A binder for this site on an archaeal thioredoxin family protein must cover exposed methionine, leucine and aromatic side chains while also accommodating nearby charges and the backbone polar groups of a long loop. Substitutions in a nanobody (VHH) were tried against this surface, each variant being built on and compared with the current lead. All structures and binding outcomes described here came from computation, and none was measured.

Target: MPHVIEVFTAGCPLCRSTLGMVEIGKCASCLLIERDLAKPDVRVHRLARKYGIRAAPTIVVDGKIKVEGKPDFLWMCGDDFYARLEREFPLHPSRKALDQPESDLEL

Starting nanobody, numbered sequentially rather than by an antibody scheme: QVQLQESGGGLVQAGGSLRLSCAASGNISSIDSMGWYRQAPGKEREFVAGIYRELTAYADSVKGRFTISRDNAKNTVYLQMNSLKPEDTAVYYCAARDTATYDVYWGQGTQVTVSS

The first variant carried Ala57Val in CDR2, where the alanine lay against target Met76. Predicted affinity rose, and this became the current lead. Valine kept that contact and reached target Gly78 and Phe81, probably filling a hydrophobic space that alanine had left open.

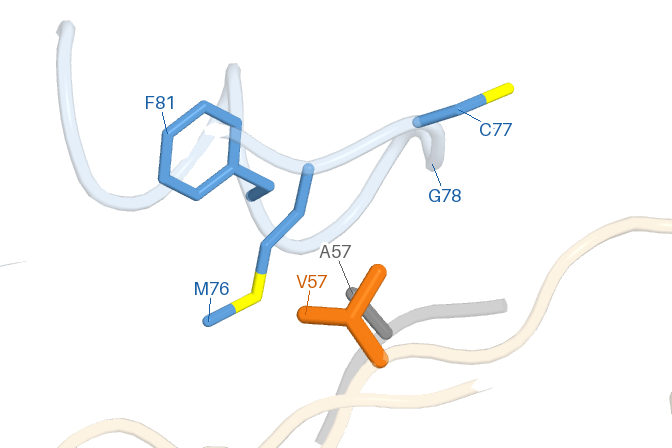
Ala57Val near target Met76, Gly78 and Phe81, with the old side chain gray, the new one orange and target residues blue. The close-ups each come from a single predicted structure, whose polar contacts are dashed; the text counts only contacts that most of the models share.

In Leu55Phe/Ala59Lys/Thr99Asn, the replaced leucine had rested on target Asp80 and Arg84, the alanine had grazed Cys77, and the threonine had met Asp72. The combination was predicted to be severely damaging. No reliable binding arrangement emerged, so the cause could not be traced.

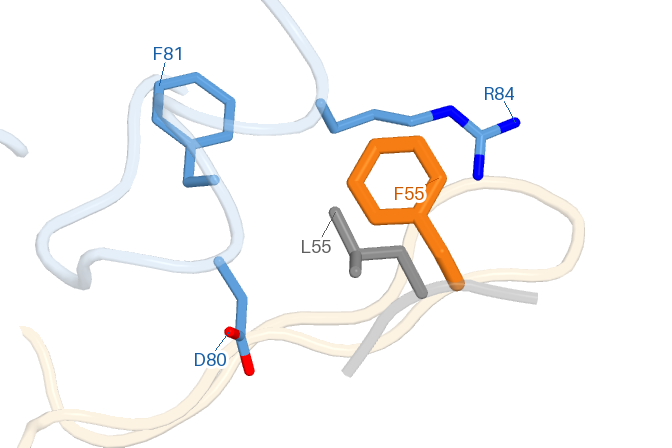
Leu55Phe beside target Asp80, Phe81 and Arg84.

Ser33Trp/Thr99Ser/Tyr102Trp altered CDR1 and CDR3. Ser33 had contacted target Phe73 and hydrogen-bonded to the Leu74 backbone, Thr99 had touched target Asp72, and Tyr102 had lain against target Leu14 and Lys70. This was a far poorer predicted binder, with no dependable placement on the target. Tryptophan may be too large for the serine's position, although that substitution was not tested alone.

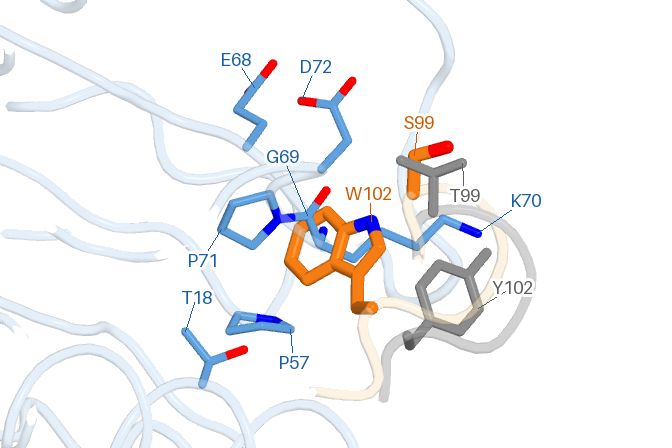
Tyr102Trp and Thr99Ser, overlaid on the earlier design's pose, near target Lys70, Pro71 and Asp72.

Ala100Gln changed a CDR3 residue that had no persistent target contact. It was predicted to be tolerated, with essentially no change, and the lead was retained. Glutamine likewise stayed clear of the target.

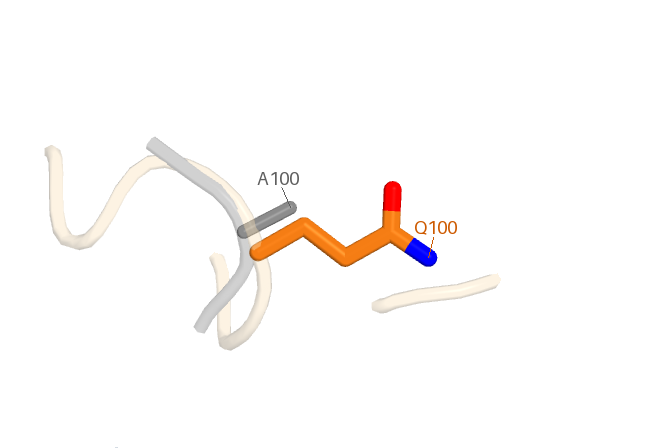
Ala100Gln, with no target residue close enough to be drawn.

Next came Tyr58Leu/Arg97Asn/Val104Tyr. Tyr58 in CDR2 had skimmed target Cys77 and Gly78. In CDR3, Arg97 had spanned target Met21 and Asp72 to Leu74 while hydrogen-bonding to the Pro71 backbone, and Val104 had touched target Met21 and Leu74. Predicted affinity rose sharply, and the variant became the current lead. Asn97 hydrogen-bonded to target Lys70 and the backbone of Pro71 and Asp72, Tyr104 added contact with target Lys70, and Leu58 remained peripheral. A compact, neutral amide may suit this loop better than arginine, but the individual contributions were not separated.

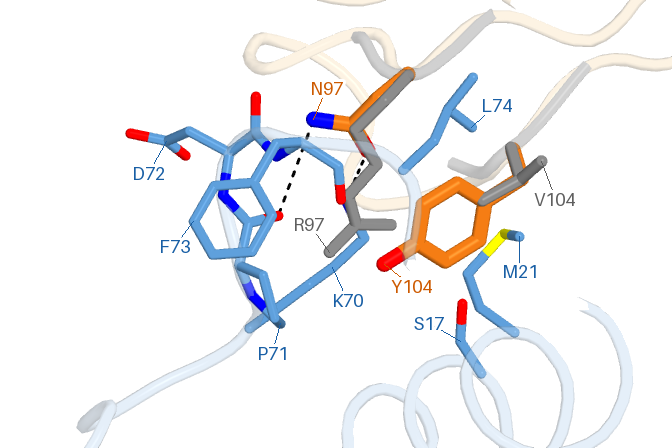
Arg97Asn and Val104Tyr among target Met21 and Lys70 to Leu74.

Arg53Trp/Asn97Trp replaced that asparagine and a CDR2 arginine lying near the like charge of target Arg84. The pair was predicted to be strongly damaging. Trp53 made no lasting contact, and Trp97 reached target Met21 but lacked the hydrogen bonds to Lys70 and Asp72. Framework Tyr37 also lost its bond to the target Trp75 backbone, suggesting that the added bulk disturbed the fit.

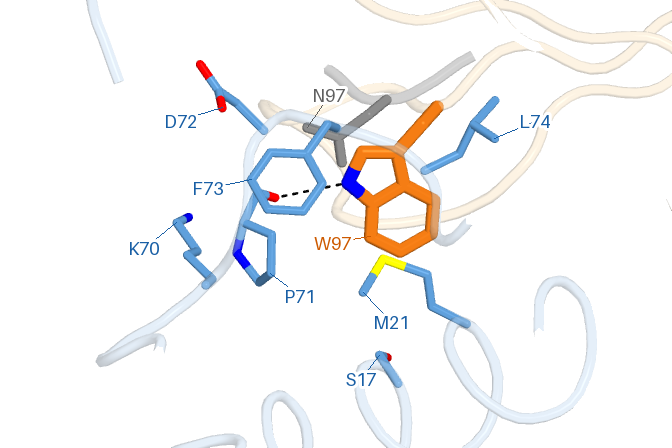
Asn97Trp beside target Met21 and Lys70 to Leu74.

Gly50Pro/Leu55Phe/Tyr102Ser changed residues that had, respectively, brushed target Met76, contacted Arg84 and leaned on Leu14. Predicted affinity fell steeply, and the complex could not be modelled with confidence. Proline may have strained the nanobody's strand, though either accompanying substitution could have been responsible.

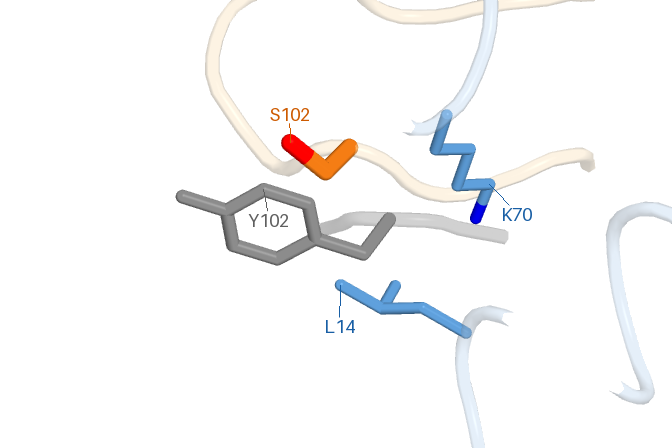
Tyr102Ser near target Leu14 and Lys70.

For Asp32Glu/Leu55Tyr, the original CDR1 aspartate lay at the fringe of target Asp72 and the leucine against Arg84. The result was a much poorer predicted binder without a well-defined pose. Every variant with an aromatic residue at binder position 55 fared badly, hinting at a shape restriction, but each also carried other substitutions.

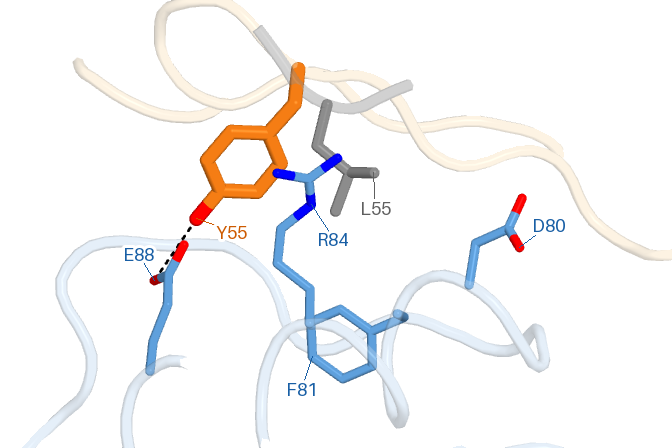
Leu55Tyr near target Asp80, Phe81, Arg84 and Glu88.

Met34Trp/Ala100Gln paired the earlier glutamine substitution with one in CDR1, where Met34 only grazed target Leu74. This was predicted to be advantageous, and both were carried into the current lead. Trp34 lightly touched target Leu74 and Met76, Gln100 remained free, and the hydrogen bond to the target Pro71 backbone passed from Asn97 to Tyr104. Since Ala100Gln had been neutral alone, tryptophan was the likelier contributor, perhaps by adjusting the seating of CDR3.

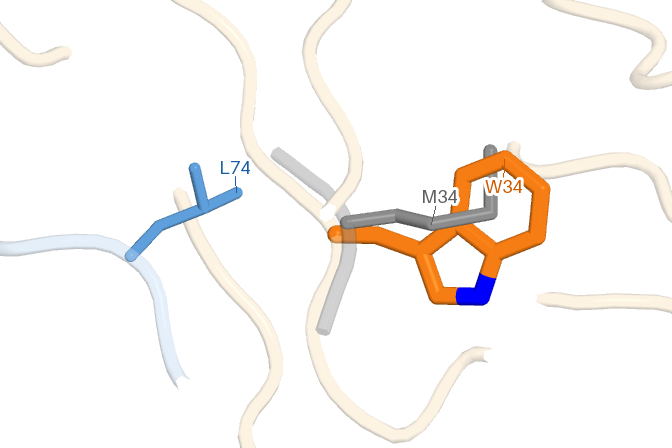
Met34Trp beside target Leu74.

Thr56Ser/Val57Leu altered a CDR2 threonine with no stable contact and the valine resting on target Met76 and Phe81. Predicted affinity fell substantially. Leucine kept those partners and reached target Asp80, while binder Tyr37 and Tyr52 lost contact with target Met21 and Arg84, respectively. The longer side chain may have shifted the nanobody, though an effect of Ser56 was not excluded.

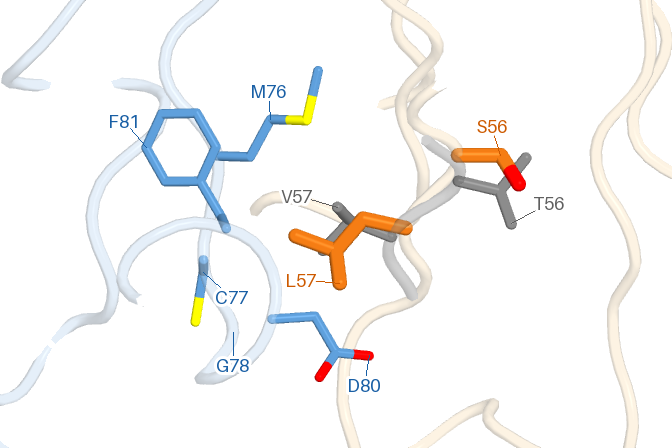
Thr56Ser and Val57Leu near target Met76, Asp80 and Phe81.

In Trp34Met/Tyr102Ala/Tyr104Phe, Trp34 had bordered target Leu74 and Met76, and Tyr102 had covered target Leu14 and Lys70. Tyr104 had contacted target Met21, Lys70 and Leu74 and hydrogen-bonded to the Pro71 and Phe73 backbone. The set was predicted to be highly damaging, and no trustworthy pose was obtained. Removing aromatic surface and hydroxyl groups together plausibly left too little to anchor CDR3.

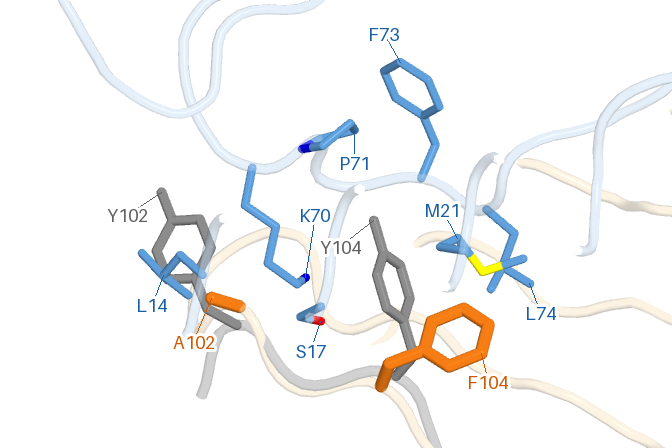
Tyr102Ala and Tyr104Phe, overlaid on the earlier design's pose, near target Leu14, Met21, Lys70, Pro71 and Phe73.

Val57Asp placed a carboxylate where valine had met target Met76 and Phe81. It gave a far poorer predicted binder. Aspartate hydrogen-bonded to the target Gly78 backbone but lost Phe81, and several framework contacts with target Met21 and Ile24 disappeared. The new bond probably could not repay the cost of putting a charge against a hydrophobic patch.

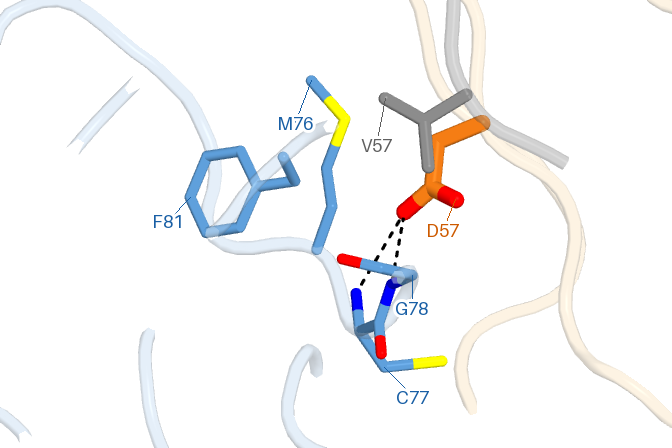
Val57Asp beside target Met76, Gly78 and Phe81.

Ile51Met/Asp103Asn involved a CDR2 residue at the edge of target Met76 and a CDR3 residue at the edge of Lys70. Predicted affinity fell. Both replacements stayed marginal, and the scattered contact changes elsewhere did not explain the decline.

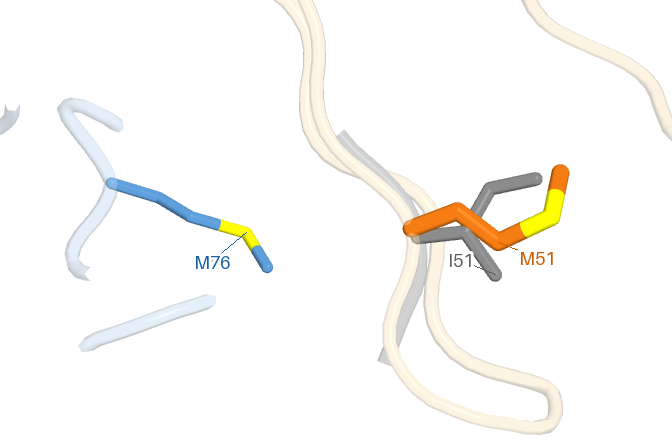
Ile51Met near target Met76.

Tyr102His/Tyr104His exchanged the CDR3 tyrosines that flanked target Lys70, the first also touching Leu14 and the second bonding to the loop backbone. The exchange was predicted to be very damaging. His102 gained hydrogen bonds to target Lys70 but left Leu14, while His104 kept only Met21 and Leu74. The shorter ring at binder position 104 apparently could not reach the backbone, and Asn97 also lost its bond to target Lys70.

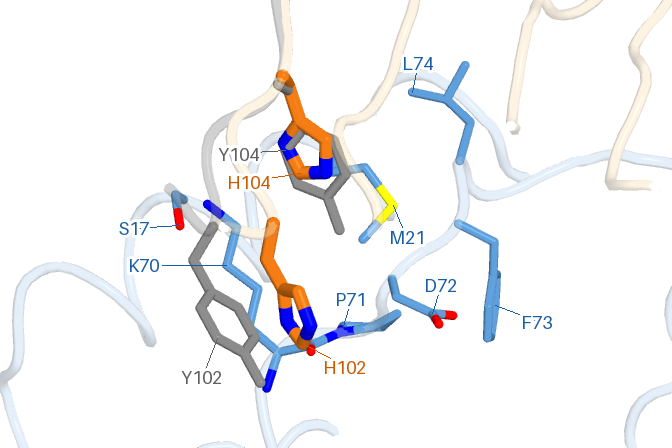
Tyr102His and Tyr104His near target Met21 and Lys70 to Leu74.

Tyr104Phe alone removed just the hydroxyl from the residue bonded to the backbone of target Pro71 and Phe73. Predicted affinity dropped sharply. Phenylalanine still lay against target Met21, Lys70 and Leu74, but the backbone bonds vanished, as did the polar links from binder Tyr52 and Arg53 to target Asp72. The hydroxyl therefore appeared to hold the loop in register with the nanobody.

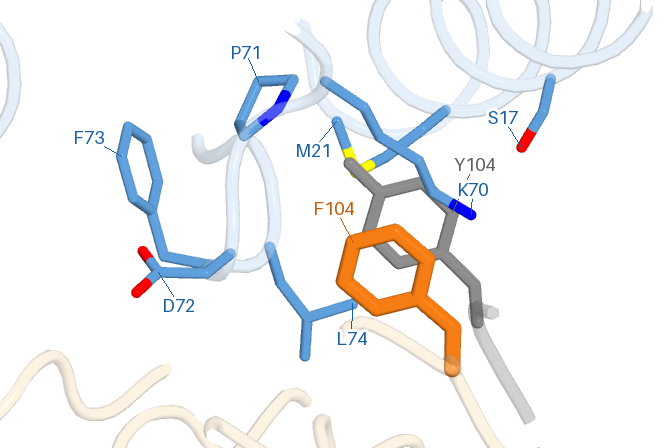
Tyr104Phe beside target Met21, Lys70, Pro71, Phe73 and Leu74.

In Arg53Ser/Val57Ile/Thr99Ser, the arginine had formed a salt bridge with target Asp72, the valine had contacted Met76 and Phe81, and the threonine had touched Asp72. This variant was a much poorer predicted binder. Ser53 lost the salt bridge, Ile57 extended to target Asp80, and Ser99 kept its contact. Binder Tyr52 traded its hydrogen bond to target Asp72 for one to Glu88, and Asn97 and Tyr104 also lost bonds, suggesting a loosened grip on the loop that no single substitution could be blamed for.

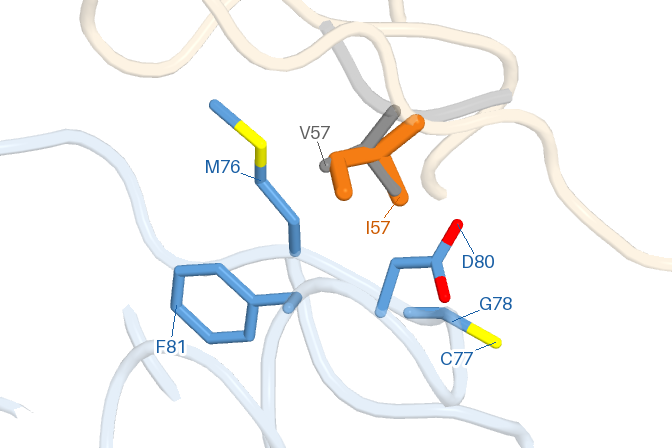
Val57Ile near target Met76, Asp80 and Phe81.

Glu54Phe replaced the CDR2 glutamate that formed a salt bridge with target Arg84. It was predicted to be severely damaging. Phenylalanine found no steady partner, binder Tyr52 lost contact with target Arg84, and Tyr104 lost its bond to target Pro71. Charge pairing probably secured this edge of the interface.

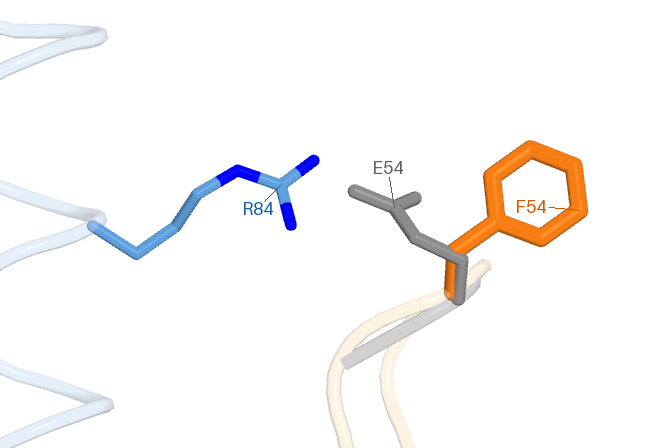
Glu54Phe beside target Arg84.

The best design overall carried Met34Trp/Ala57Val/Tyr58Leu/Arg97Asn/Ala100Gln/Val104Tyr. It was a far better predicted binder than the starting nanobody, and its interface was modelled with confidence.

Final nanobody: QVQLQESGGGLVQAGGSLRLSCAASGNISSIDSWGWYRQAPGKEREFVAGIYRELTVLADSVKGRFTISRDNAKNTVYLQMNSLKPEDTAVYYCAANDTQTYDYYWGQGTQVTVSS

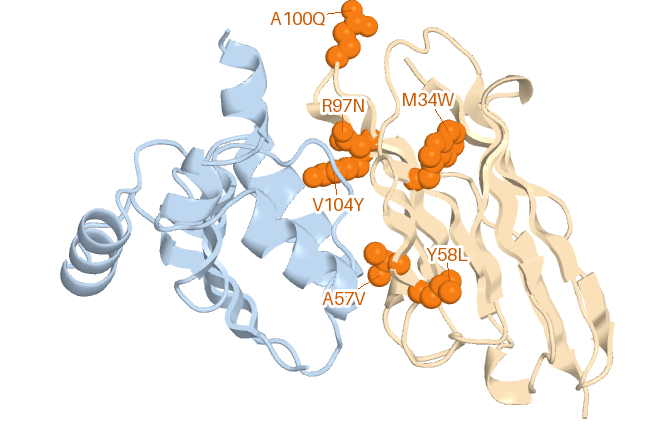
The whole final complex, with the target pale blue, the binder pale orange and side chains that differ from the start shown as orange spheres.

For this target, the predictions favored hydrophobic coverage held in place by well-positioned polar groups. The clearest preferences, each supported by a single substitution, were tyrosine at binder position 104 to bond with the target Pro71 and Phe73 backbone, glutamate at 54 to pair with target Arg84, and a small, branched hydrophobe, valine, at 57 against target Met76 and Phe81. Evidence from combined substitutions favored Asn97 and Arg53 around target Asp72, Tyr102 against target Leu14 and Lys70, and Trp34 at the margin, while position 100 accepted alanine or glutamine. Framework Tyr37, Arg45, Phe47 and Trp106, never varied, together covered target Met21, Ile24, Gly25, Met76 and Cys77. The predictions argued against charge at binder position 57 and against losing the Tyr104 hydroxyl or the Glu54 carboxylate. Less conclusively, they disfavored residues larger than valine at 57 and aromatic bulk at 33, 55 and 97.